User: The target is a FeoA family protein from Croceitalea, and the binder is an antibody Fv.
Target: MATVAELKKGQKGIIKEFSDAFLPIKLLELGCLPGNMVELVQVAPLKDPIYINVNGSHISIRRSVAAQIELDIIEDTPVL
Starting antibody, the first reference: VH: EVQLVESGGGLVQPGGSLRLSCAASGFTLRHNLTHWVRQATGKGLEWVSGILGRSLKLYPDSVKGRFTISRENAKNSLYLQMNSLRAGDTAVYYCAREDLSSPGSSGGMDVWGQGTTVTVSS VL: DIQMTQSPSTLSASVGDRVTITCRASQSVETFLAWYQQKPGKAPKLLIYKASSLQSGVPSRFSGSGSGTEFTLTISSLQPDDFATYYCKQYYDTITFGQGTKVEIK

Backbone model:
Amino acid sequence: MATVAELKKGQKGIIKEFSDAFLPIKLLELGCLPGNMVELVQVAPLKDPIYINVNGSHISIRRSVAAQIELDIIEDTPVL
Amino acid sequence: EVQLVESGGGLVQPGGSLRLSCAASGFTLRHNLTHWVRQATGKGLEWVSGILGRSLKLYPDSVKGRFTISRENAKNSLYLQMNSLRAGDTAVYYCAREDLSSPGSSGGMDVWGQGTTVTVSS
Amino acid sequence: DIQMTQSPSTLSASVGDRVTITCRASQSVETFLAWYQQKPGKAPKLLIYKASSLQSGVPSRFSGSGSGTEFTLTISSLQPDDFATYYCKQYYDTITFGQGTKVEIK
């Protein structure tokens, strides 16, 4: 199962589940919920934290937290 | 009507176990962040567990490893399995829900049950 | 753990008084703070969420303010129904309640 930690810049996914009992409650309140879309917007210069967009909310999270958010990555359409 | 009703409280000896139940009506537990919150007589509120979706189960260190939250979707019911009980676990236990259906519009436990009393005593 | 400290622990007031209760966090919780009212023998009732947003059905005499580490709940004109215990709750990383503030009749 892919997680938010595997997204590349500009890539999107749909949140499915959470793989660990540790998750900051504020993320649930900001819309990190099953069925919501998440996009990786930016990676910090030191590779951590990462900046994600969830339902218009721009959130900074550590990669260790991102790894707890399981998603289906939205595949790119083949170029014709 | 949206309602939560707790049951399963009682008297139990230290080291014993007890399972609390919370029946929900008027909404679906699976789609809500739902919690157990306890309160000892004359004391403040203490969060003891939360559950969302299939596998997200949250606990403070004070009960981690001893308490297990679960949900039975067919019965729309929330459970708290409490093991290795101590005198300090004596409290009224509430279940509560947090509606997350609108991002950024919810931030609190807006529906509570009446509570069920757990007494841990020799 | 993020510790939440309320002050005062007990407050005596008369109907019509302006009442202010404070809540301090041991570290920033941004705006992830809620206020609850509880009367004896009853479950808590949500008043304020996200530091300053009024819950549906709560009278407009209740207001919340603050961010980071310091928050206030204000009752602009105390009513007989407002004599109760009030709790703040942070929900930034885990959930922690303050110890409560009891508002009593002077």
Structures and effects alike are computed by a model, with no assay behind them, so real binding remains unknown. H: and L: mark the antibody's heavy and light chains, numbered sequentially; residues without a prefix are the target's. The first variant combines H:S55N, H:L100Y and H:G104N. What does it do?

Reply: In the reference, the H:Ser55 side chain hydrogen-bonds the backbone of Phe18, H:Leu100 packs against Glu29 and Leu33, and H:Gly104 pairs backbone to backbone with Glu29. The combination is predicted to be strongly damaging. The model finds no reliable placement for it, so there are no new contacts to read. Larger, more polar side chains at 100 and 104 may fit poorly, but the three mutations can't be separated.

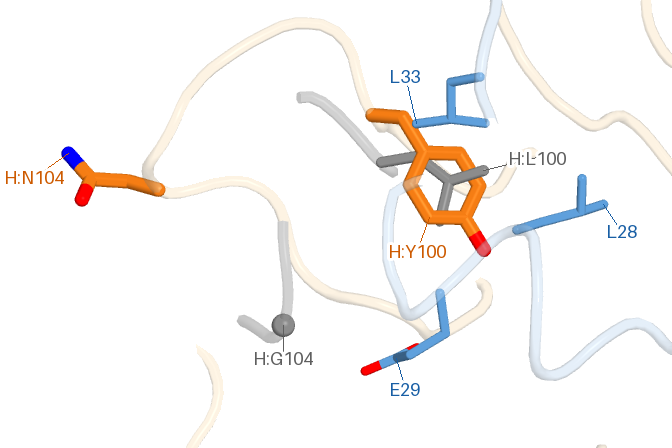
Close-up of H:L100Y and H:G104N near target residues Leu28, Glu29 and Leu33, with old side chains gray, new ones orange and the target blue. Throughout, dashed lines are the polar contacts of just the one model drawn; a bond that most other predictions lack is treated as absent in the text.

User: From the same reference, what about H:L56M alone?

Reply: H:Leu56, in CDR-H2, lies on a greasy patch formed by Phe18, Leu23 and Leu28. The predicted effect is negative, though not drastic. H:Met56 still covers Leu23 and Leu28 but no longer Phe18, while neighboring H:Leu58 picks up Phe22. The likely reason is that lost hydrophobic contact with Phe18.

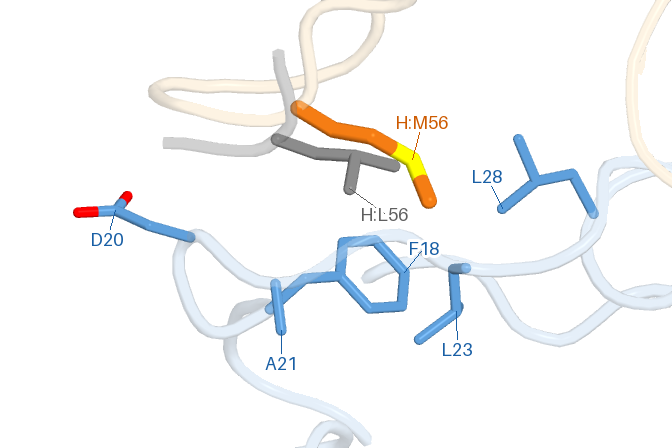
Close-up of H:L56M with target residues Phe18, Asp20, Ala21, Leu23 and Leu28.

User: And H:G53Q, a glycine given a long polar side chain?

Reply: H:Gly53 comes near Glu17 without a real contact. The mutation is computed to be tolerated, with no meaningful change, so the reference stays. H:Gln53 now rests on Phe18, and L:Ile95 settles against Ile25. Perhaps a polar side chain gains little from lying on an aromatic one.

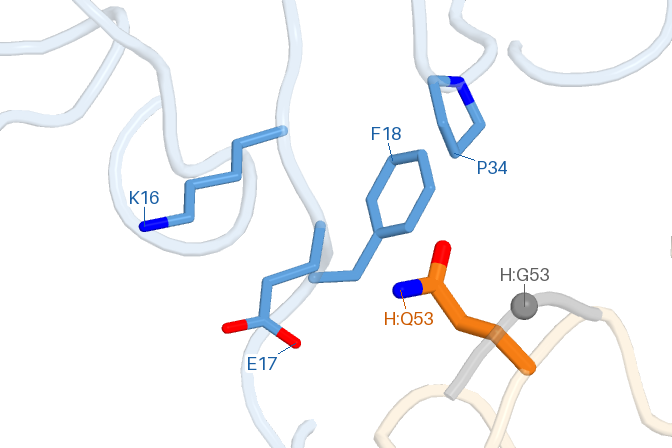
Close-up of H:G53Q with target residues Lys16, Glu17, Phe18 and Pro34.

User: Next is a mix across both chains: H:L100F, H:P103K, L:Y92D and L:I95F.

Reply: H:Leu100 packs on Glu29 and Leu33. H:Pro103 and L:Ile95 have only marginal contact, with Gly31 and Asn55 and with Ile25 respectively. L:Tyr92 does more: it packs on Lys26 and hydrogen-bonds it, including backbone to backbone. Predicted affinity is much lower, and the pose is again unreliable. L:Asp92 would suit Lys26 by charge, so charge matching there is evidently not enough to rescue this group. Which mutation does the harm is unresolved.

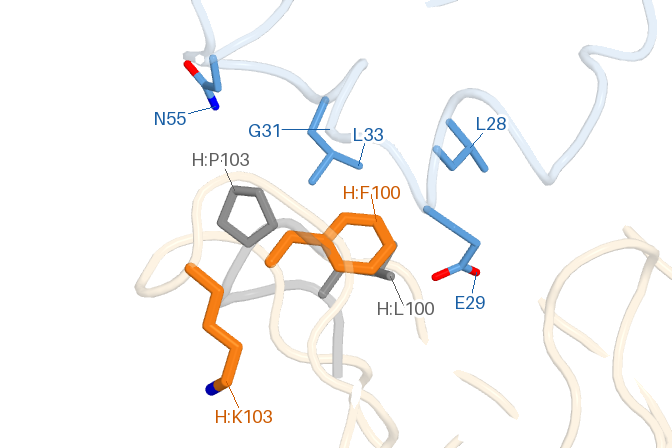
Close-up of H:L100F and H:P103K with target residues Leu28, Glu29, Gly31, Leu33 and Asn55.

User: What if L:Tyr91 becomes proline, L:Y91P, with nothing else changed?

Reply: L:Tyr91 packs on Ile25 and Glu29, and its backbone pairs with that of Lys26. The single mutation is predicted to be advantageous, so L:Pro91 joins the reference. It keeps the backbone bond and the Glu29 contact but gives up Ile25, which L:Ile95 now covers. H:Glu98 also packs on Glu29. The smaller side chain may leave room for these neighbors.

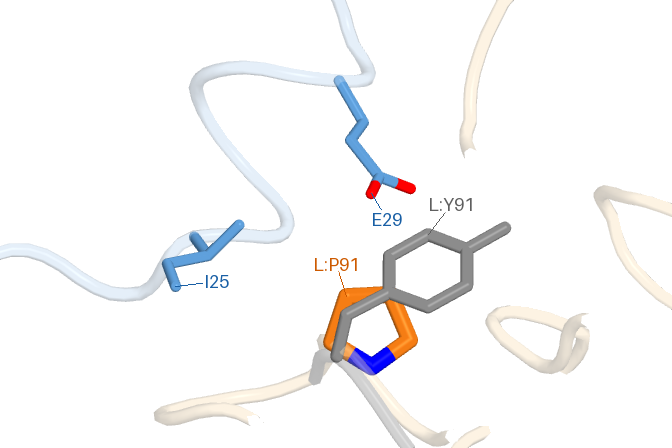
Close-up of L:Y91P with target residues Ile25 and Glu29.

User: With L:Pro91 in place, how does H:L58Y fare?

Reply: H:Leu58 packs on Ile25 alone. The change is tolerated: the model sees neither gain nor loss, and H:Leu58 stays in the reference. Yet H:Tyr58 reaches Phe22, Leu23, Ile25 and Leu28, its side chain hydrogen-bonds the backbone of Leu23, and L:Tyr92 gains a backbone pairing with Ile25. The contacts don't explain why this brings no predicted benefit.

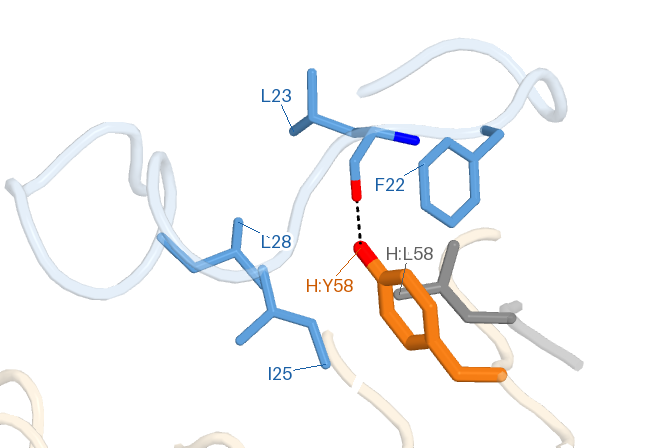
Close-up of H:L58Y with target residues Phe22, Leu23, Ile25 and Leu28.

User: Now four together: H:L33F, H:S55R, L:P91S and L:Y92E.

Reply: Before the change, H:Leu33 packs on Leu28, the H:Ser55 side chain hydrogen-bonds the backbone of Phe18, L:Pro91 holds Lys26 through its backbone and packs on Glu29, and L:Tyr92 packs on and hydrogen-bonds Lys26. The set is computed to be favorable, and all four mutations enter the reference. H:Phe33 covers Ile25 as well as Leu28. H:Arg55 packs on Glu17, bonds it through its backbone, and forms a salt bridge with Glu70. L:Ser91 keeps the backbone bond and adds a hydrogen bond to Glu29; L:Glu92 forms a salt bridge with Lys26. H:Ser106 now packs on Glu29 too. Better charge pairing is a plausible reason, but the credit is shared.

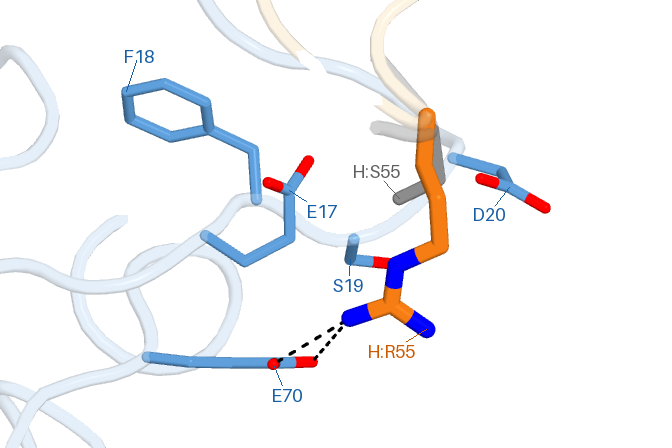
Close-up of H:S55R with target residues Glu17, Phe18, Ser19, Asp20 and Glu70.

User: Against that updated reference, take H:R54T, H:S106F and L:T94S.

Reply: H:Arg54 packs on Glu17, H:Ser106 on Glu29, and L:Thr94 only skims Ile25. This variant is predicted to be damaging. H:Thr54 scarcely meets Glu17, whereas H:Phe106 adds Leu30 to Glu29, and L:Ser94 behaves like the threonine. H:Arg55 swaps its backbone bond to Glu17 for a salt bridge with it. Losing a positive side chain beside acidic Glu17 may contribute, though the mutations came together.

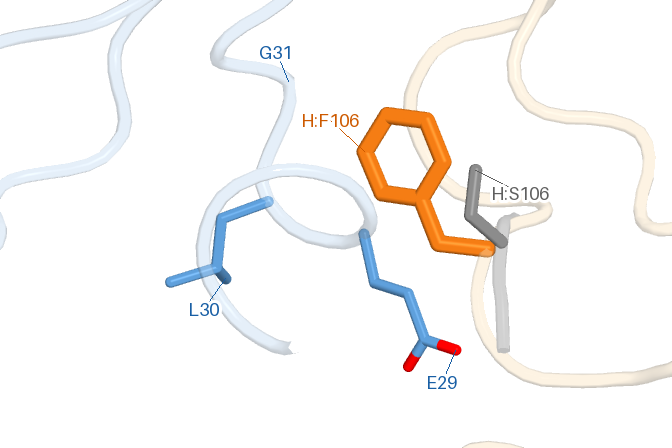
Close-up of H:S106F with target residues Glu29, Leu30 and Gly31.

User: H:L100G tests one position by itself. What does the model say?

Reply: H:Leu100, in CDR-H3, now packs on Leu28, Glu29 and Leu33. A large loss is predicted, and here it belongs to one mutation. H:Gly100 keeps only a faint touch on Leu33. H:Leu52 shifts its contacts to include Leu33 and Pro34, without making up the deficit. Removing a hydrophobic side chain from a largely hydrophobic spot is the likely cause.

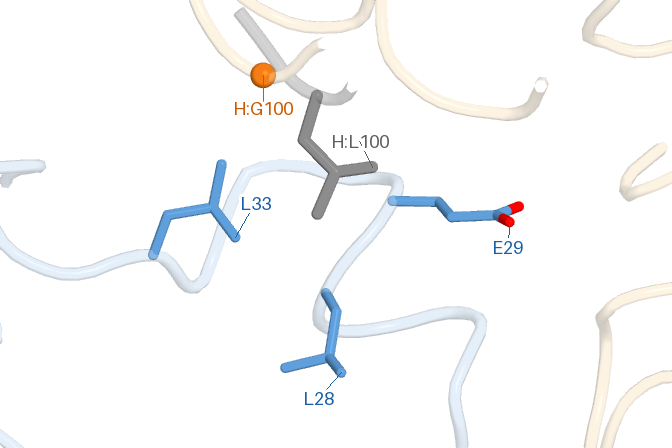
Close-up of H:L100G with target residues Leu28, Glu29 and Leu33.

User: Another group of four: H:L52D, H:L56T, L:F32A and L:I95L.

Reply: H:Leu52 packs on Phe18 and Leu28, and H:Leu56 on those two plus Leu23. On the light chain, L:Phe32 lies against Lys26 and Leu30, and L:Ile95 against Ile25. The combination is computed to be highly unfavorable, with no trustworthy pose to inspect. Putting a charged aspartate and a polar threonine against hydrophobic residues plausibly hurts, but no single mutation can be blamed.

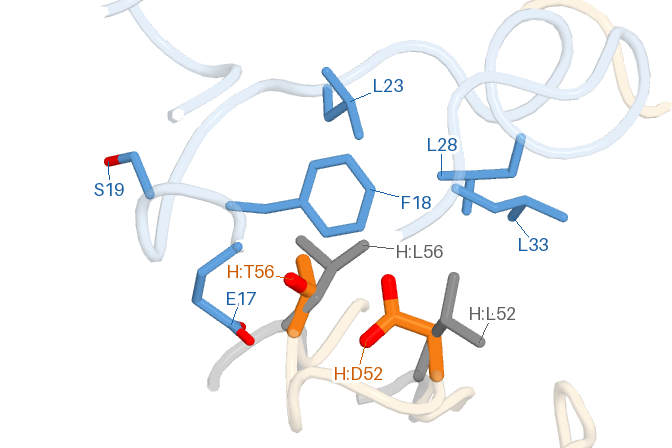
Close-up of H:L56T and H:L52D, with the variant laid onto the earlier design's pose, and target residues Glu17, Phe18, Ser19, Leu23, Leu28 and Leu33.

User: What about H:R54K with L:F32W and L:D93H?

Reply: H:Arg54 packs on Glu17, L:Phe32 on Lys26 and Leu30, and L:Asp93 pairs with Ile25 through its backbone. Predicted affinity is far lower. H:Lys54 hardly meets Glu17 despite keeping the positive charge. L:Trp32 adds Glu29 to its contacts, and L:His93 keeps its backbone bond while packing on Phe22 and Pro24. Meanwhile H:Trp47 loses Ile25 and H:Leu56 loses Leu23. The bulkier light-chain residues may disturb those neighbors, but this is uncertain.

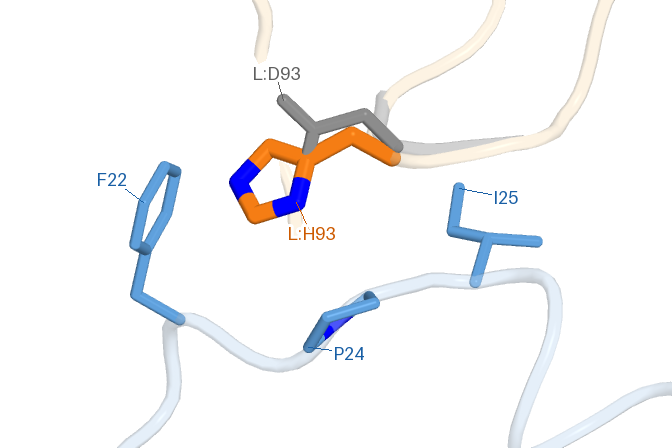
Close-up of L:D93H with target residues Phe22, Pro24 and Ile25.

User: H:L58Y returns, now with H:L52Y and H:K57R. Does the company matter?

Reply: H:Leu52 packs on Phe18 and Leu28, H:Leu58 on Ile25, and H:Lys57 only approaches Asp20. The trio is predicted to be advantageous, and all three mutations are carried forward. H:Tyr52 spans Phe18, Leu28, Leu33 and Pro34. H:Tyr58 covers Phe22, Leu23 and Ile25, with its side chain bonded to the Leu23 backbone. H:Arg57 pairs with Ala21, backbone to backbone, and L:Glu92 does the same with Ile25. H:Arg55 loses its backbone bond to Glu17 and its salt bridge with Glu70. Broader aromatic contact probably outweighs that, but the share of each mutation is unknown.

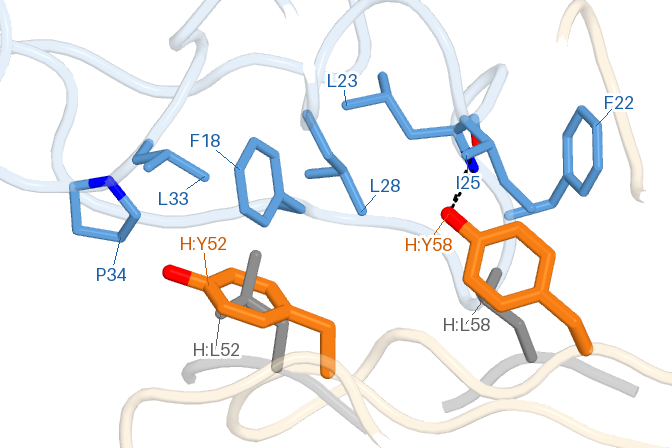
Close-up of H:L52Y and H:L58Y with target residues Phe18, Phe22, Leu23, Ile25, Leu28, Leu33 and Pro34.

User: From this new reference, consider H:L56V, H:S106V and H:G107I.

Reply: H:Leu56 now reaches Phe18, Ala21, Phe22, Leu23 and Leu28. H:Ser106 packs on Glu29, and H:Gly107 just grazes it. The predicted effect is negative. H:Val56 retains only Phe18, and neither H:Val106 nor H:Ile107 makes a lasting contact. H:Tyr58 gains Leu28, but H:Arg54 loses Glu17, H:Arg57 its bond to Ala21, and H:Leu100 Glu29. Valine is smaller than leucine and may fill the patch less well.

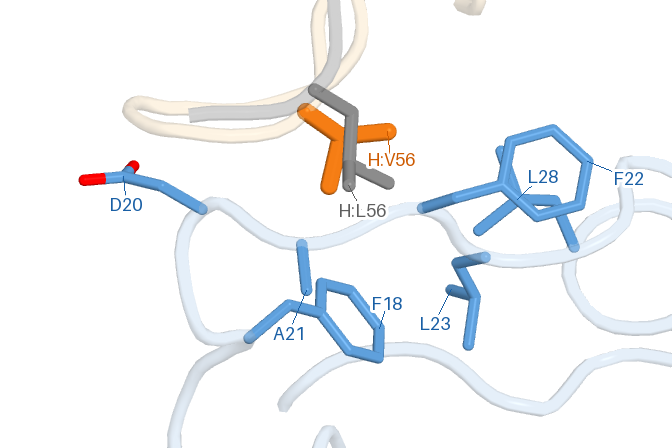
Close-up of H:L56V with target residues Phe18, Asp20, Ala21, Phe22, Leu23 and Leu28.

User: And H:Y52D, H:R57S, H:E98R and L:F32W? H:Glu98 sits near an acidic residue, after all.

Reply: It does: H:Glu98 packs on Glu29 despite the like charges. H:Tyr52 covers Phe18, Leu28, Leu33 and Pro34, H:Arg57 bonds the Ala21 backbone, and L:Phe32 packs on Lys26, Glu29 and Leu30. The model computes a severe loss and no dependable pose. Aspartate replacing tyrosine on a hydrophobic patch is one plausible cause. Whether H:E98R alone would help remains open.

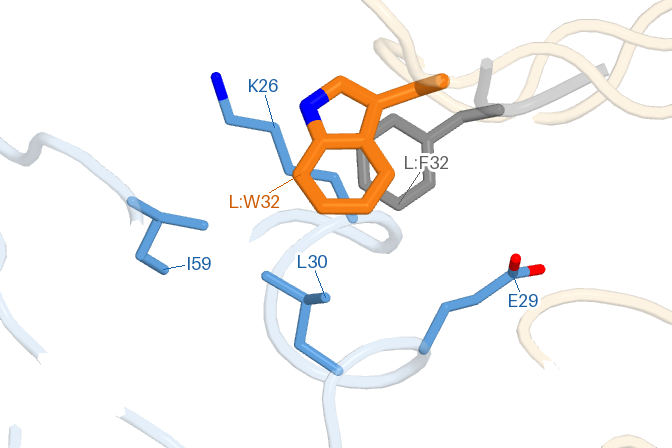
Close-up of L:F32W with target residues Lys26, Glu29, Leu30 and Ile59.

User: Try H:Y52G, H:R54N and H:L100M instead.

Reply: H:Tyr52 has the four contacts just described, H:Arg54 packs on Glu17, and H:Leu100 on Leu28, Glu29 and Leu33. Together these mutations are predicted to be damaging. H:Met100 keeps all three contacts, but H:Gly52 only brushes Leu28 and H:Asn54 only brushes Glu17. Nearby, H:Leu56 loses Phe22, H:Tyr58 loses Leu23, and H:Arg57 loses its backbone bond. The missing aromatic side chain at 52 is a likely contributor.

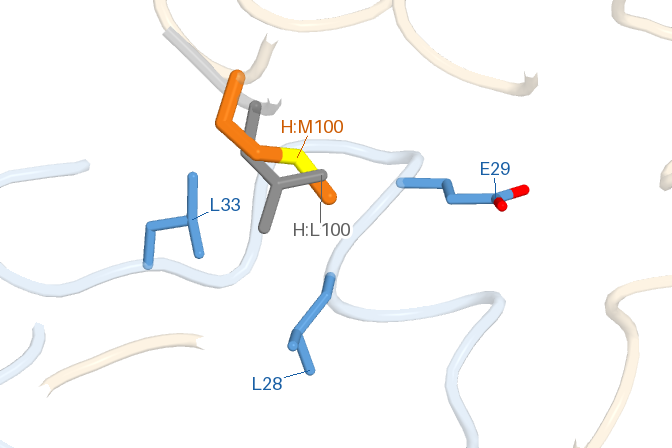
Close-up of H:L100M with target residues Leu28, Glu29 and Leu33.

User: Then H:Y52N, H:R55Q and H:L56V?

Reply: H:Tyr52 and H:Leu56 share the hydrophobic patch, while the H:Arg55 side chain hydrogen-bonds the backbone of Ser19 and packs on that residue. The predicted loss is large. H:Asn52 holds only Leu28, and H:Gln55 and H:Val56 have no stable contact. H:Tyr58 gains Leu28, but H:Trp47 loses Ile25, H:Arg54 loses Glu17, and H:Arg57 loses Ala21. Less hydrophobic surface at 52 and 56 fits the result, though the three effects are mixed.

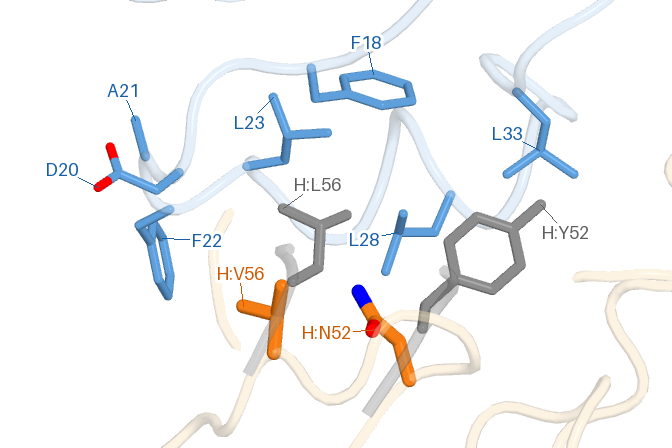
Close-up of H:L56V and H:Y52N with target residues Phe18, Asp20, Ala21, Phe22, Leu23, Leu28 and Leu33.

User: Which design finishes best, and what does this target want from a binder?

Reply: The best is the reference with H:L33F, H:L52Y, H:S55R, H:K57R, H:L58Y, L:Y91S and L:Y92E, a large predicted gain over the start.
Final antibody: VH: EVQLVESGGGLVQPGGSLRLSCAASGFTLRHNFTHWVRQATGKGLEWVSGIYGRRLRYYPDSVKGRFTISRENAKNSLYLQMNSLRAGDTAVYYCAREDLSSPGSSGGMDVWGQGTTVTVSS VL: DIQMTQSPSTLSASVGDRVTITCRASQSVETFLAWYQQKPGKAPKLLIYKASSLQSGVPSRFSGSGSGTEFTLTISSLQPDDFATYYCKQSEDTITFGQGTKVEIK

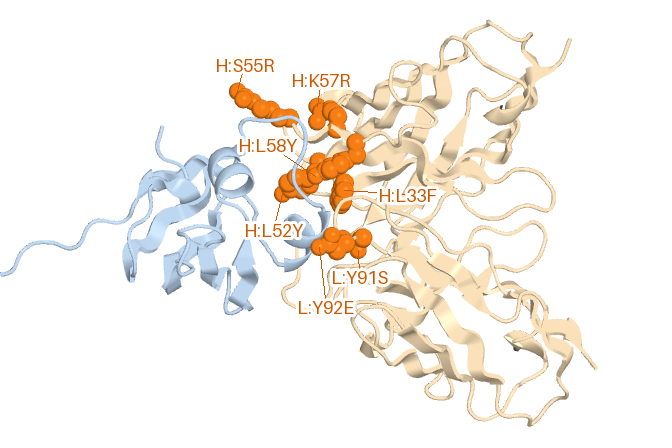
The whole final complex, target pale blue and binder pale orange, with side chains that differ from the start as orange spheres.

The predictions favor a hydrophobic core facing Phe18, Phe22, Leu23, Ile25, Leu28 and Leu33. Leucine at H:56 and H:100 carries much of it: methionine alone hurts at H:56, glycine alone hurts badly at H:100, and the other replacements appear only in losing groups. H:52 favors tyrosine, or leucine before it; aspartate, glycine and asparagine all sit in losing groups. Phenylalanine at H:33 and tyrosine at H:58 belong to winning sets, although H:L58Y alone was neutral.

Around that core, charge and backbone bonds matter. Arginine at H:54 beside Glu17 looks worth keeping, since threonine, lysine and asparagine all coincide with losses. L:Glu92 suits Lys26, and L:91 does well with a small residue that keeps its backbone bond. L:Phe32 also looks best left alone, as alanine and tryptophan appear only in losing groups. Above all, avoid shrinking the hydrophobic side chains or putting polar or charged ones in their place. Where mutations came together, these remain cautious inferences.